Side-chain replacements in a minibinder for a Thermoproteus ASCH domain-containing protein

The target is an ASCH domain-containing protein from Thermoproteus.

Target sequence: MREEMGPILSFKEKYLERVLSGEKRVTIRLGALRPRFQLVYIACCGMLYGEAVITKVEYLRLRDIGEDVLREEGFGSLEEALSELRGLYPRIDLDDVVSVIRFSLIRRYEKPISINAIKRT

Starting binder sequence: SPHEKLASLLFKAARALANDDAKEARKWQDKLIKFLRRVKNFDSDQAEVAVKIFSAQTREQKREAAEAFGKVYKDTPEGKEAAELAKGLQ

Backbone model:
């Protein structure tokens, strides 16, 4: 495993409601990331909104992302996915290894809490 | 071991759900969340059981959570008990 990811799974604001509604249950991240913990905090904008259980992590080249993953992410094509990911990873290309992380929301907070609340524990 | 602790928490939560004991179910679900925040455990089957436990609202969903635990832990007394509880809810 090349790199561990911490207990925080961050999303752009435009995806947050889909994550919190349970509609978005997969995310693509650059690299071969191993979650440190089964449970992750859902974060956006410096705040935590809930918790999710990671149910599966796959490592593959971006070019090999299946159509099921693309559709679950809301992408109409691999080119659309690449364009979106380049907003976060400007040098990403189709030969880069990515992590396809599947998760299920298990708790949505009534009020978001500061991301710093978990750094003290 | 962390795997044994996880199995114990999953069982107790699933059993409480199958017995329709809301207070007991919440107790074990809270303990399960606290444990999952700290465990390095990446077993998809155990994760799916946990998801079913946290998502269970209806009688059928509670039955499915117990059934799922029983399948994953079929070679244990707890798994056999959960399977019997699931059969009783059909």
């Amino acid at each position: 495993m090349r790199e561990e990811m911490g207990p925080i799974l961050s999303f752009k604001e435009k995806y947050l409601e889909r994550v919190l509604s349970g509609e978005k249950r997969v995310t693509i991240r650059l690299g071969a990331l191993r979650p440190r913990f089964q449970l992750v905090y859902i974060a956006c904008c410096g705040m935590l909104y809930g918790e999710a259980v990671i149910t599966k992590v796959e490592y593959l080249r971006l070019r090999d992302i299946g159509e099921d993953v693309l559709r679950e992410e809301g992408f109409g094509s691999l080119e659309e996915a690449l364009s979106e990911l380049r907003g976060l990873y400007p040098r990403i290309d189709l030969d880069d290894v990515v992590s396809v992380i599947r998760f299920s929301l298990i708790r949505r907070y009534e009020k978001p809490i500061s991301i710093n609340a978990i750094k003290r524990t | 071991s962390p795997h044994e602790k996880l199995a114990s928490l999953l069982f107790k939560a699933a059993r409480a759900l199958a017995n329709d004991d809301a207070k007991e179910a919440r107790k074990w679900q809270d303990k399960l969340i606290k444990f999952l925040r700290r465990v390095k455990n990446f077993d998809s089957d155990q994760a799916e059981v946990a998801v079913k436990i946290f998502s269970a609202q209806t009688r059928e969903q509670k039955r499915e959570a117990a059934e799922a635990f029983g399948k994953v832990y079929k070679d244990t007394p707890e798994g056999k008990e959960a399977a019997e509880l699931a059969k009783g809810l059909q």

All structures and binding outcomes here are computed estimates that experiments would have to confirm.

Round 1. The starting binder is the first template, meaning the best design so far. What does V39K, in the loop between its helices 2 and 3, do?

Prediction: The variant comes out behind. Binder Val39 makes a backbone-to-backbone hydrogen bond with target Gln38, whereas Lys39 only grazes target Arg36, Phe37 and Gln38. Losing that bond is the likely cost, and the template keeps valine.

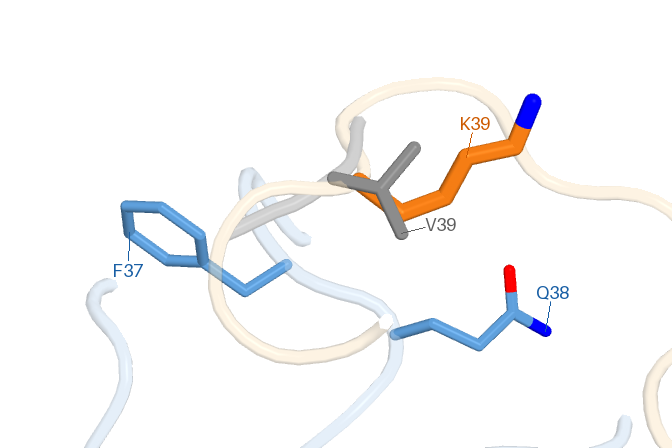
V39K beside target Phe37 and Gln38, with the old side chain gray, the new one orange and target residues blue. In every panel, a dashed line is a polar contact in that particular model; a bond that most other predictions lack is treated as absent in the text.

Round 2. How does R38L, in helix 2, compare with the template?

Prediction: The two come out about level. Arginine and leucine alike just brush target Phe37, which suggests that the charge here contributes little. The template is unchanged.

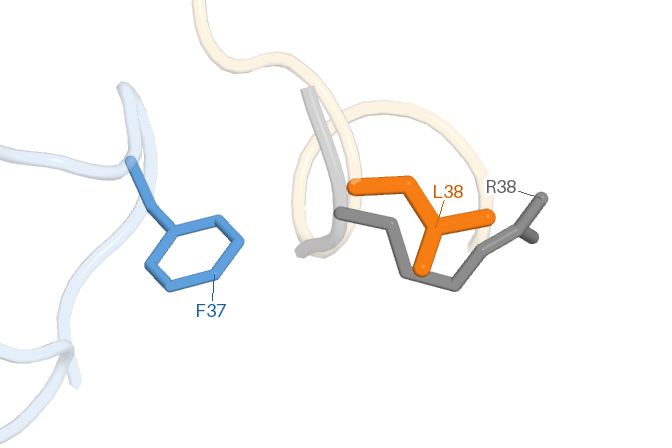
R38L beside target Phe37.

Round 3. What follows from making I33A and R37V together in helix 2?

Prediction: This pair comes out far behind and is dropped. In the template, binder Ile33 rests against target Ile106, while binder Arg37 lies against target Leu39 and forms a salt bridge with Glu51. The variant cannot be placed reliably on the target. Shorter side chains plausibly sacrifice both nonpolar contact and charge pairing, but their separate costs are unknown.

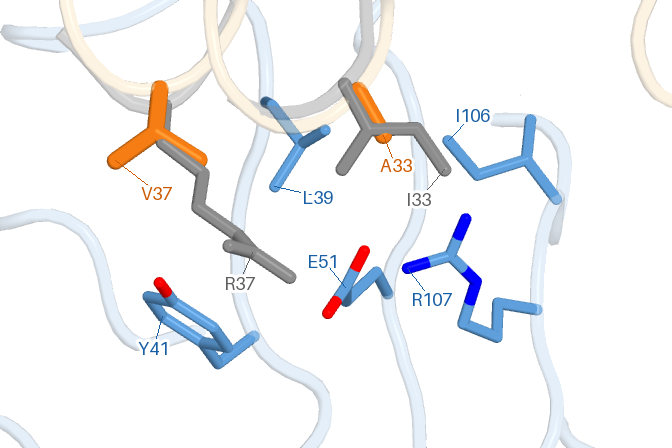
I33A and R37V with target Leu39, Tyr41, Glu51, Ile106 and Arg107.

Round 4. How does the binder fare with D43S in the loop and S55K in helix 3?

Prediction: It comes out far ahead. Binder Ser55 has no lasting target contact, but the longer Lys55 reaches target Ser104 with a hydrogen bond. Binder Ser43 gives up the faint contact of Asp43 with target Gln38. Elsewhere, binder Leu36 gains a backbone-to-backbone hydrogen bond with target Leu39, and binder Lys40 approaches the similarly charged target Arg34. The new bonds may explain the gain, though neither replacement can be credited alone. Both enter the template.

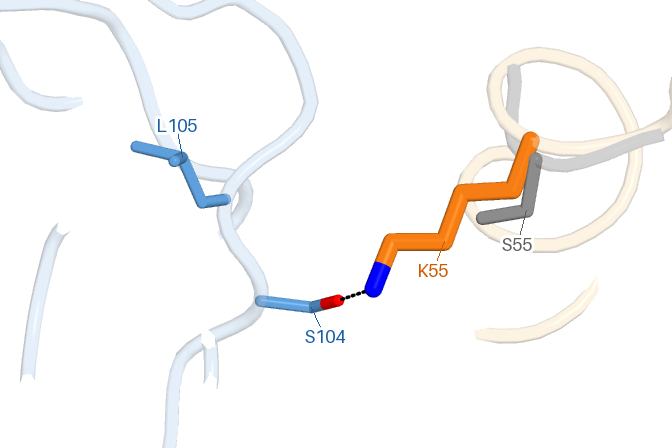
S55K with target Ser104 and Leu105.

Round 5. Where do A47L and E48H, both in helix 3, leave the design?

Prediction: It falls far behind, so the template stands. Both binder positions still touch target Thr55, and Leu47 also reaches target Gln38 and Val53. However, binder Ile33 leaves target Ile106, and binder Leu36 loses its contact with target Gln38 and its backbone bond to Leu39. Added bulk may lever helix 2 away, at a cost that a new hydrogen bond from binder Lys40 to the backbone of target Pro35 does not repay.

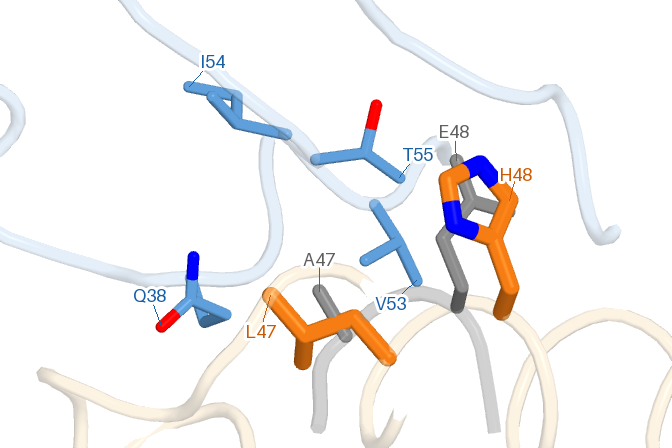
A47L and E48H with target Gln38, Val53, Ile54 and Thr55.

Round 6. What is the effect of F42Y in the loop with F54M in helix 3?

Prediction: The combination comes out far behind and is set aside. Binder Tyr42 meets target Gln38 just as phenylalanine does, backbone hydrogen bond included. Binder Phe54 touches target Val53 and Ile106, but Met54 retains only Ile106. Binder Lys55 also loses its bond to target Ser104, while binder Ile33 gains contact with target Arg107. A looser helix 3 could be responsible, though a cost from the tyrosine hydroxyl cannot be excluded.

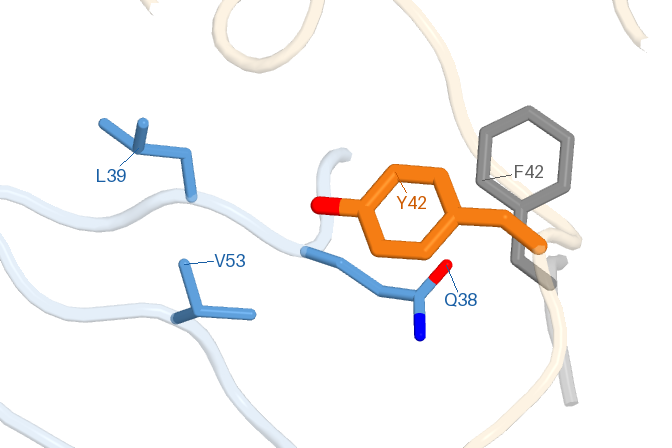
F42Y with target Gln38, Leu39 and Val53.

Round 7. What happens when helix 3 carries S44Y and F54L?

Prediction: The design comes out behind, and the template stays. Binder Ser44 hydrogen-bonds to the backbone of target Thr55, and Tyr44 trades that bond for surface contact with target Thr55, Lys56 and Val57. Binder Leu54 keeps target Ile106 but loses Val53. A backbone bond forms between binder Asn41 and target Arg36, while the one between binder Leu36 and target Leu39 disappears. The broad ring may be a poor substitute for a well-placed small hydroxyl, but this pair does not isolate it.

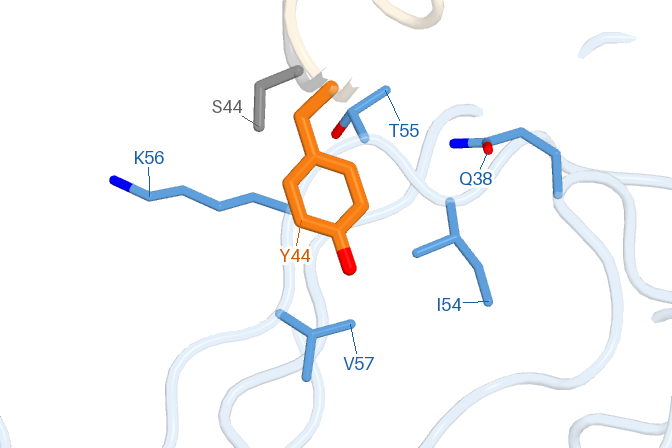
S44Y with target Gln38, Ile54, Thr55, Lys56 and Val57.

Round 8. How does the single replacement V51A in helix 3 perform?

Prediction: Alanine comes out far behind, so valine remains. Binder Val51 sits against target Val53 and Ser104, whereas Ala51 hardly reaches target Ser104 and Ile106. Binder Leu36 and Val39 also lose their backbone bonds to target Leu39 and Gln38, respectively, although binder Asp30 and Ile33 gain contacts with target Arg107. The branched valine seems to set how the whole binder seats on the target's strands.

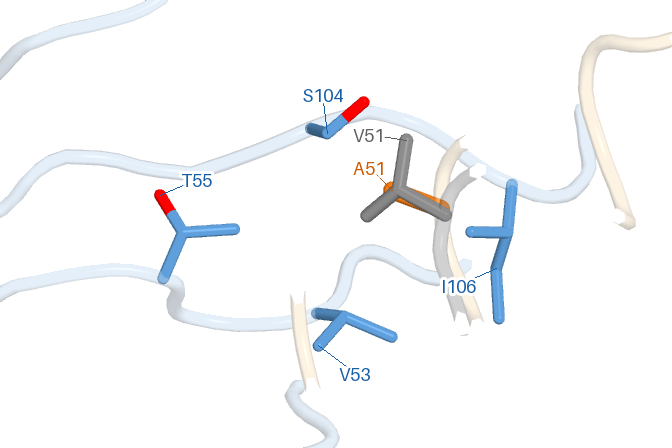
V51A with target Val53, Thr55, Ser104 and Ile106.

Round 9. What about E48R together with V51I in the same helix?

Prediction: These replacements put the design far behind, and neither is kept. Binder Ile51 preserves valine's contacts with target Val53 and Ser104, but binder Arg48 loses the contact Glu48 has with target Thr55. Again binder Asp30 and Ile33 engage target Arg107 while binder Leu36 loses its backbone bond to target Leu39. The extra carbon, the charge reversal or both may shift the binder.

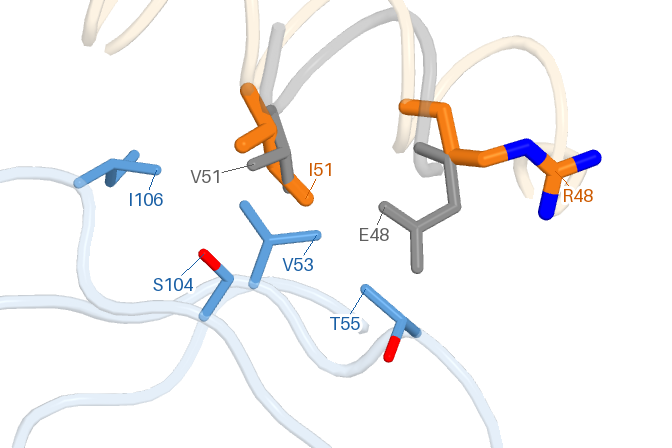
E48R and V51I with target Val53, Thr55, Ser104 and Ile106.

Round 10. How do R37Y and R38W in helix 2 affect the design?

Prediction: It comes out far behind, leaving the template as it is. The variant has no dependable bound arrangement to inspect. Tyrosine cannot reproduce the salt bridge from binder Arg37 to target Glu51, which is a plausible cause. Binder Arg38 only skims target Phe37, though a bulky tryptophan there could add a cost of its own.

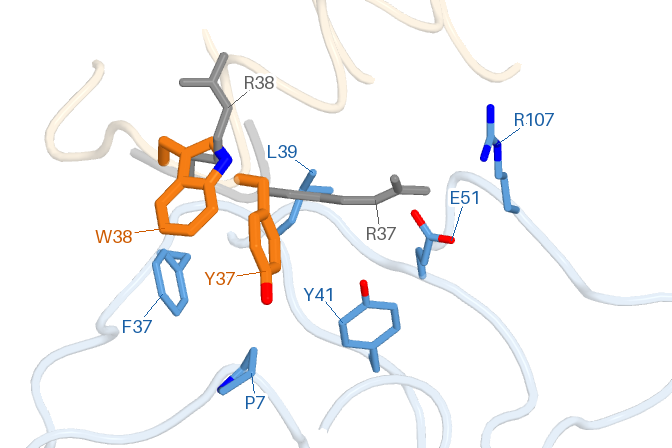
R37Y and R38W with target Pro7, Phe37, Leu39, Tyr41, Glu51 and Arg107.

Round 11. What does N41G do in the loop?

Prediction: Glycine comes out ahead and joins the template. Binder Asn41 makes only glancing contact with target Gln38, whereas Gly41 hydrogen-bonds to it through the backbone. Glycine allows backbone angles that are difficult for other residues, so it probably lets the loop turn into bonding position.

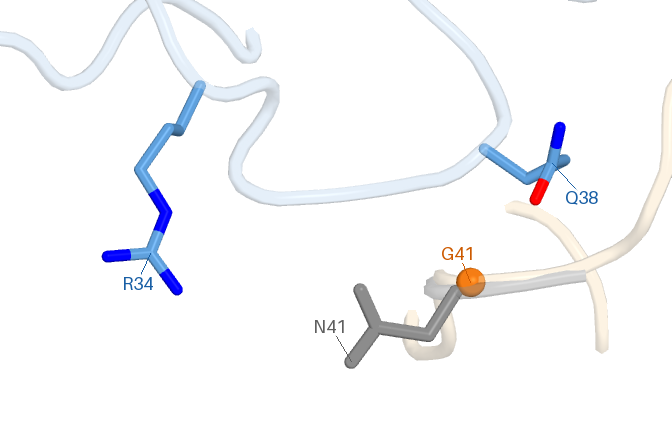
N41G with target Arg34 and Gln38.

Round 12. Where does a binder with R37L in helix 2 and K55Q in helix 3 stand?

Prediction: It comes out behind and is not carried forward. Binder Leu37 touches target Leu39 and Tyr41 and avoids arginine's like-charge encounter with target Arg107, but forfeits the salt bridge to target Glu51. Binder Gln55 bonds to the backbone of target Leu105 in place of lysine's bond to Ser104. The lost charge pair may outweigh the added nonpolar contact, although either replacement could contribute.

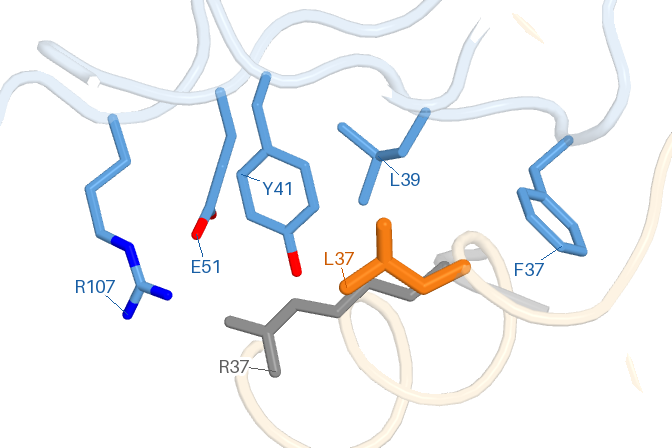
R37L with target Phe37, Leu39, Tyr41, Glu51 and Arg107.

Round 13. What results from K40G in the loop with F54L in helix 3?

Prediction: The pair comes out ahead, and the template takes both. Binder Lys40 leans on target Arg36 and Phe37, while Gly40 makes a backbone-to-backbone hydrogen bond with that arginine. Binder Leu54 keeps target Ile106 and loses Val53. Binder Lys55 now touches target Ile106 too, and binder Arg37 slips off target Leu39. Since F54L also appears in the losing pair of round 7, the new loop bond is the likelier benefit, but neither replacement is tested alone.

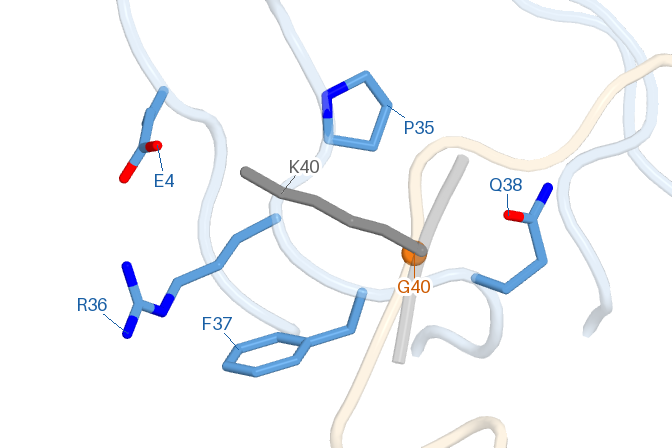
K40G with target Glu4, Pro35, Arg36, Phe37 and Gln38.

Round 14. How do R37K in helix 2 and V39Q in the loop compare with the template?

Prediction: They come out roughly even with it and are not adopted. Binder Lys37 keeps the salt bridge to target Glu51, stays near target Arg107, and adds contact with target Leu39 and a hydrogen bond to Tyr41. Binder Gln39 retains the backbone bond to target Gln38. The preserved interactions appear to matter more than the added ones.

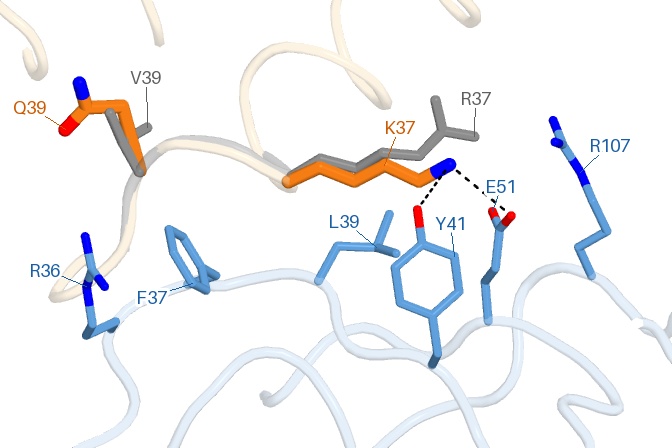
R37K and V39Q with target Arg36, Phe37, Leu39, Tyr41, Glu51 and Arg107.

Round 15. What is the effect of V39S alone in the loop?

Prediction: Serine comes out about level with valine, which stays. Binder Ser39 makes the same backbone bond to target Gln38. That bond seems to count for more than the side chain, which fits the setback when Lys39 loses it in an earlier template.

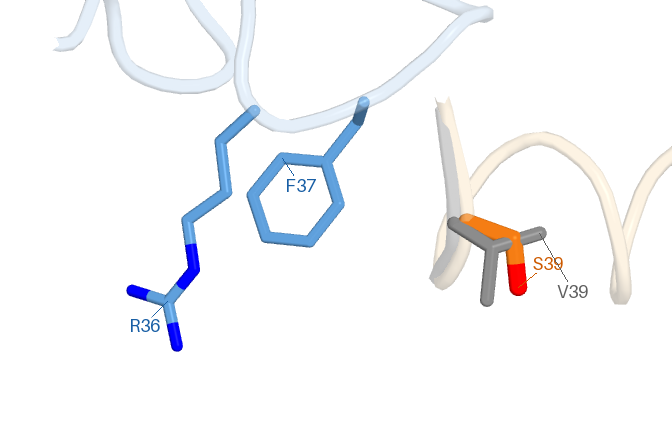
V39S with target Arg36 and Phe37.

Round 16. How does the design respond to L36N in helix 2?

Prediction: The variant comes out far behind, so leucine is retained. Binder Leu36 nestles against target Gln38 and Leu39 and bonds to their backbones. With Asn36, no trustworthy placement on the target emerges. Asparagine is fairly close in size but polar, so leucine's nonpolar contact probably helps hold those backbone bonds in register.

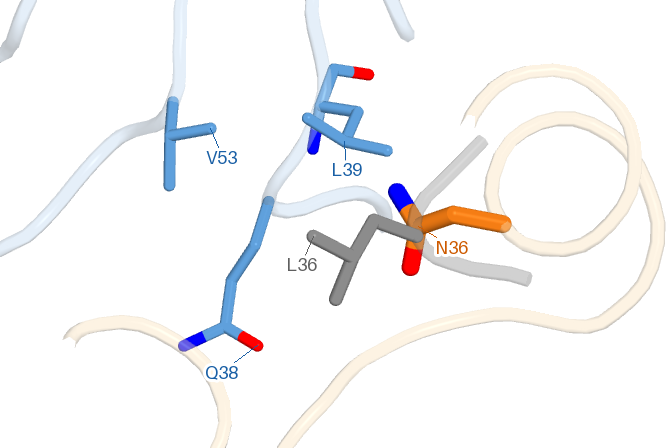
L36N with target Gln38, Leu39 and Val53.

The best design overall is the template from round 13, carrying K40G, N41G, D43S, F54L and S55K. It comes out far ahead of the start in the prediction, and its interface is modelled with confidence.

Final binder sequence: SPHEKLASLLFKAARALANDDAKEARKWQDKLIKFLRRVGGFSSDQAEVAVKILKAQTREQKREAAEAFGKVYKDTPEGKEAAELAKGLQ

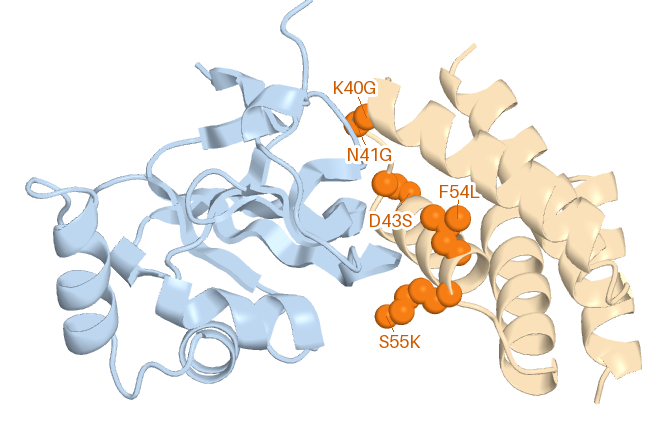
The final complex, with the target pale blue, the binder pale orange and side chains that differ from the start as orange spheres.

For this target, the predictions favor a binder that lays its backbone along target Arg36 to Leu39. Nonpolar Leu36 anchors that stretch of the binder, glycine suits position 41 and probably 40, and Phe42 lies against target Gln38. Binder position 39 accepts valine, serine or glutamine while its backbone bond survives. Binder position 37 appears to need a positive charge, arginine or lysine, facing target Glu51.

Across the target's strands, the predictions favor binder Val51 against target Val53 and Ser104, with binder Ile33, Leu54 and the long Lys55 around target Ile106. Beside target Thr55, they favor keeping the binder's small Ser44 and Ala47 along with Glu48. Replacements to avoid in the binder are L36N, V39K and V51A. On the less certain evidence of paired replacements, the predictions also disfavor an uncharged position 37 and extra bulk facing target Thr55.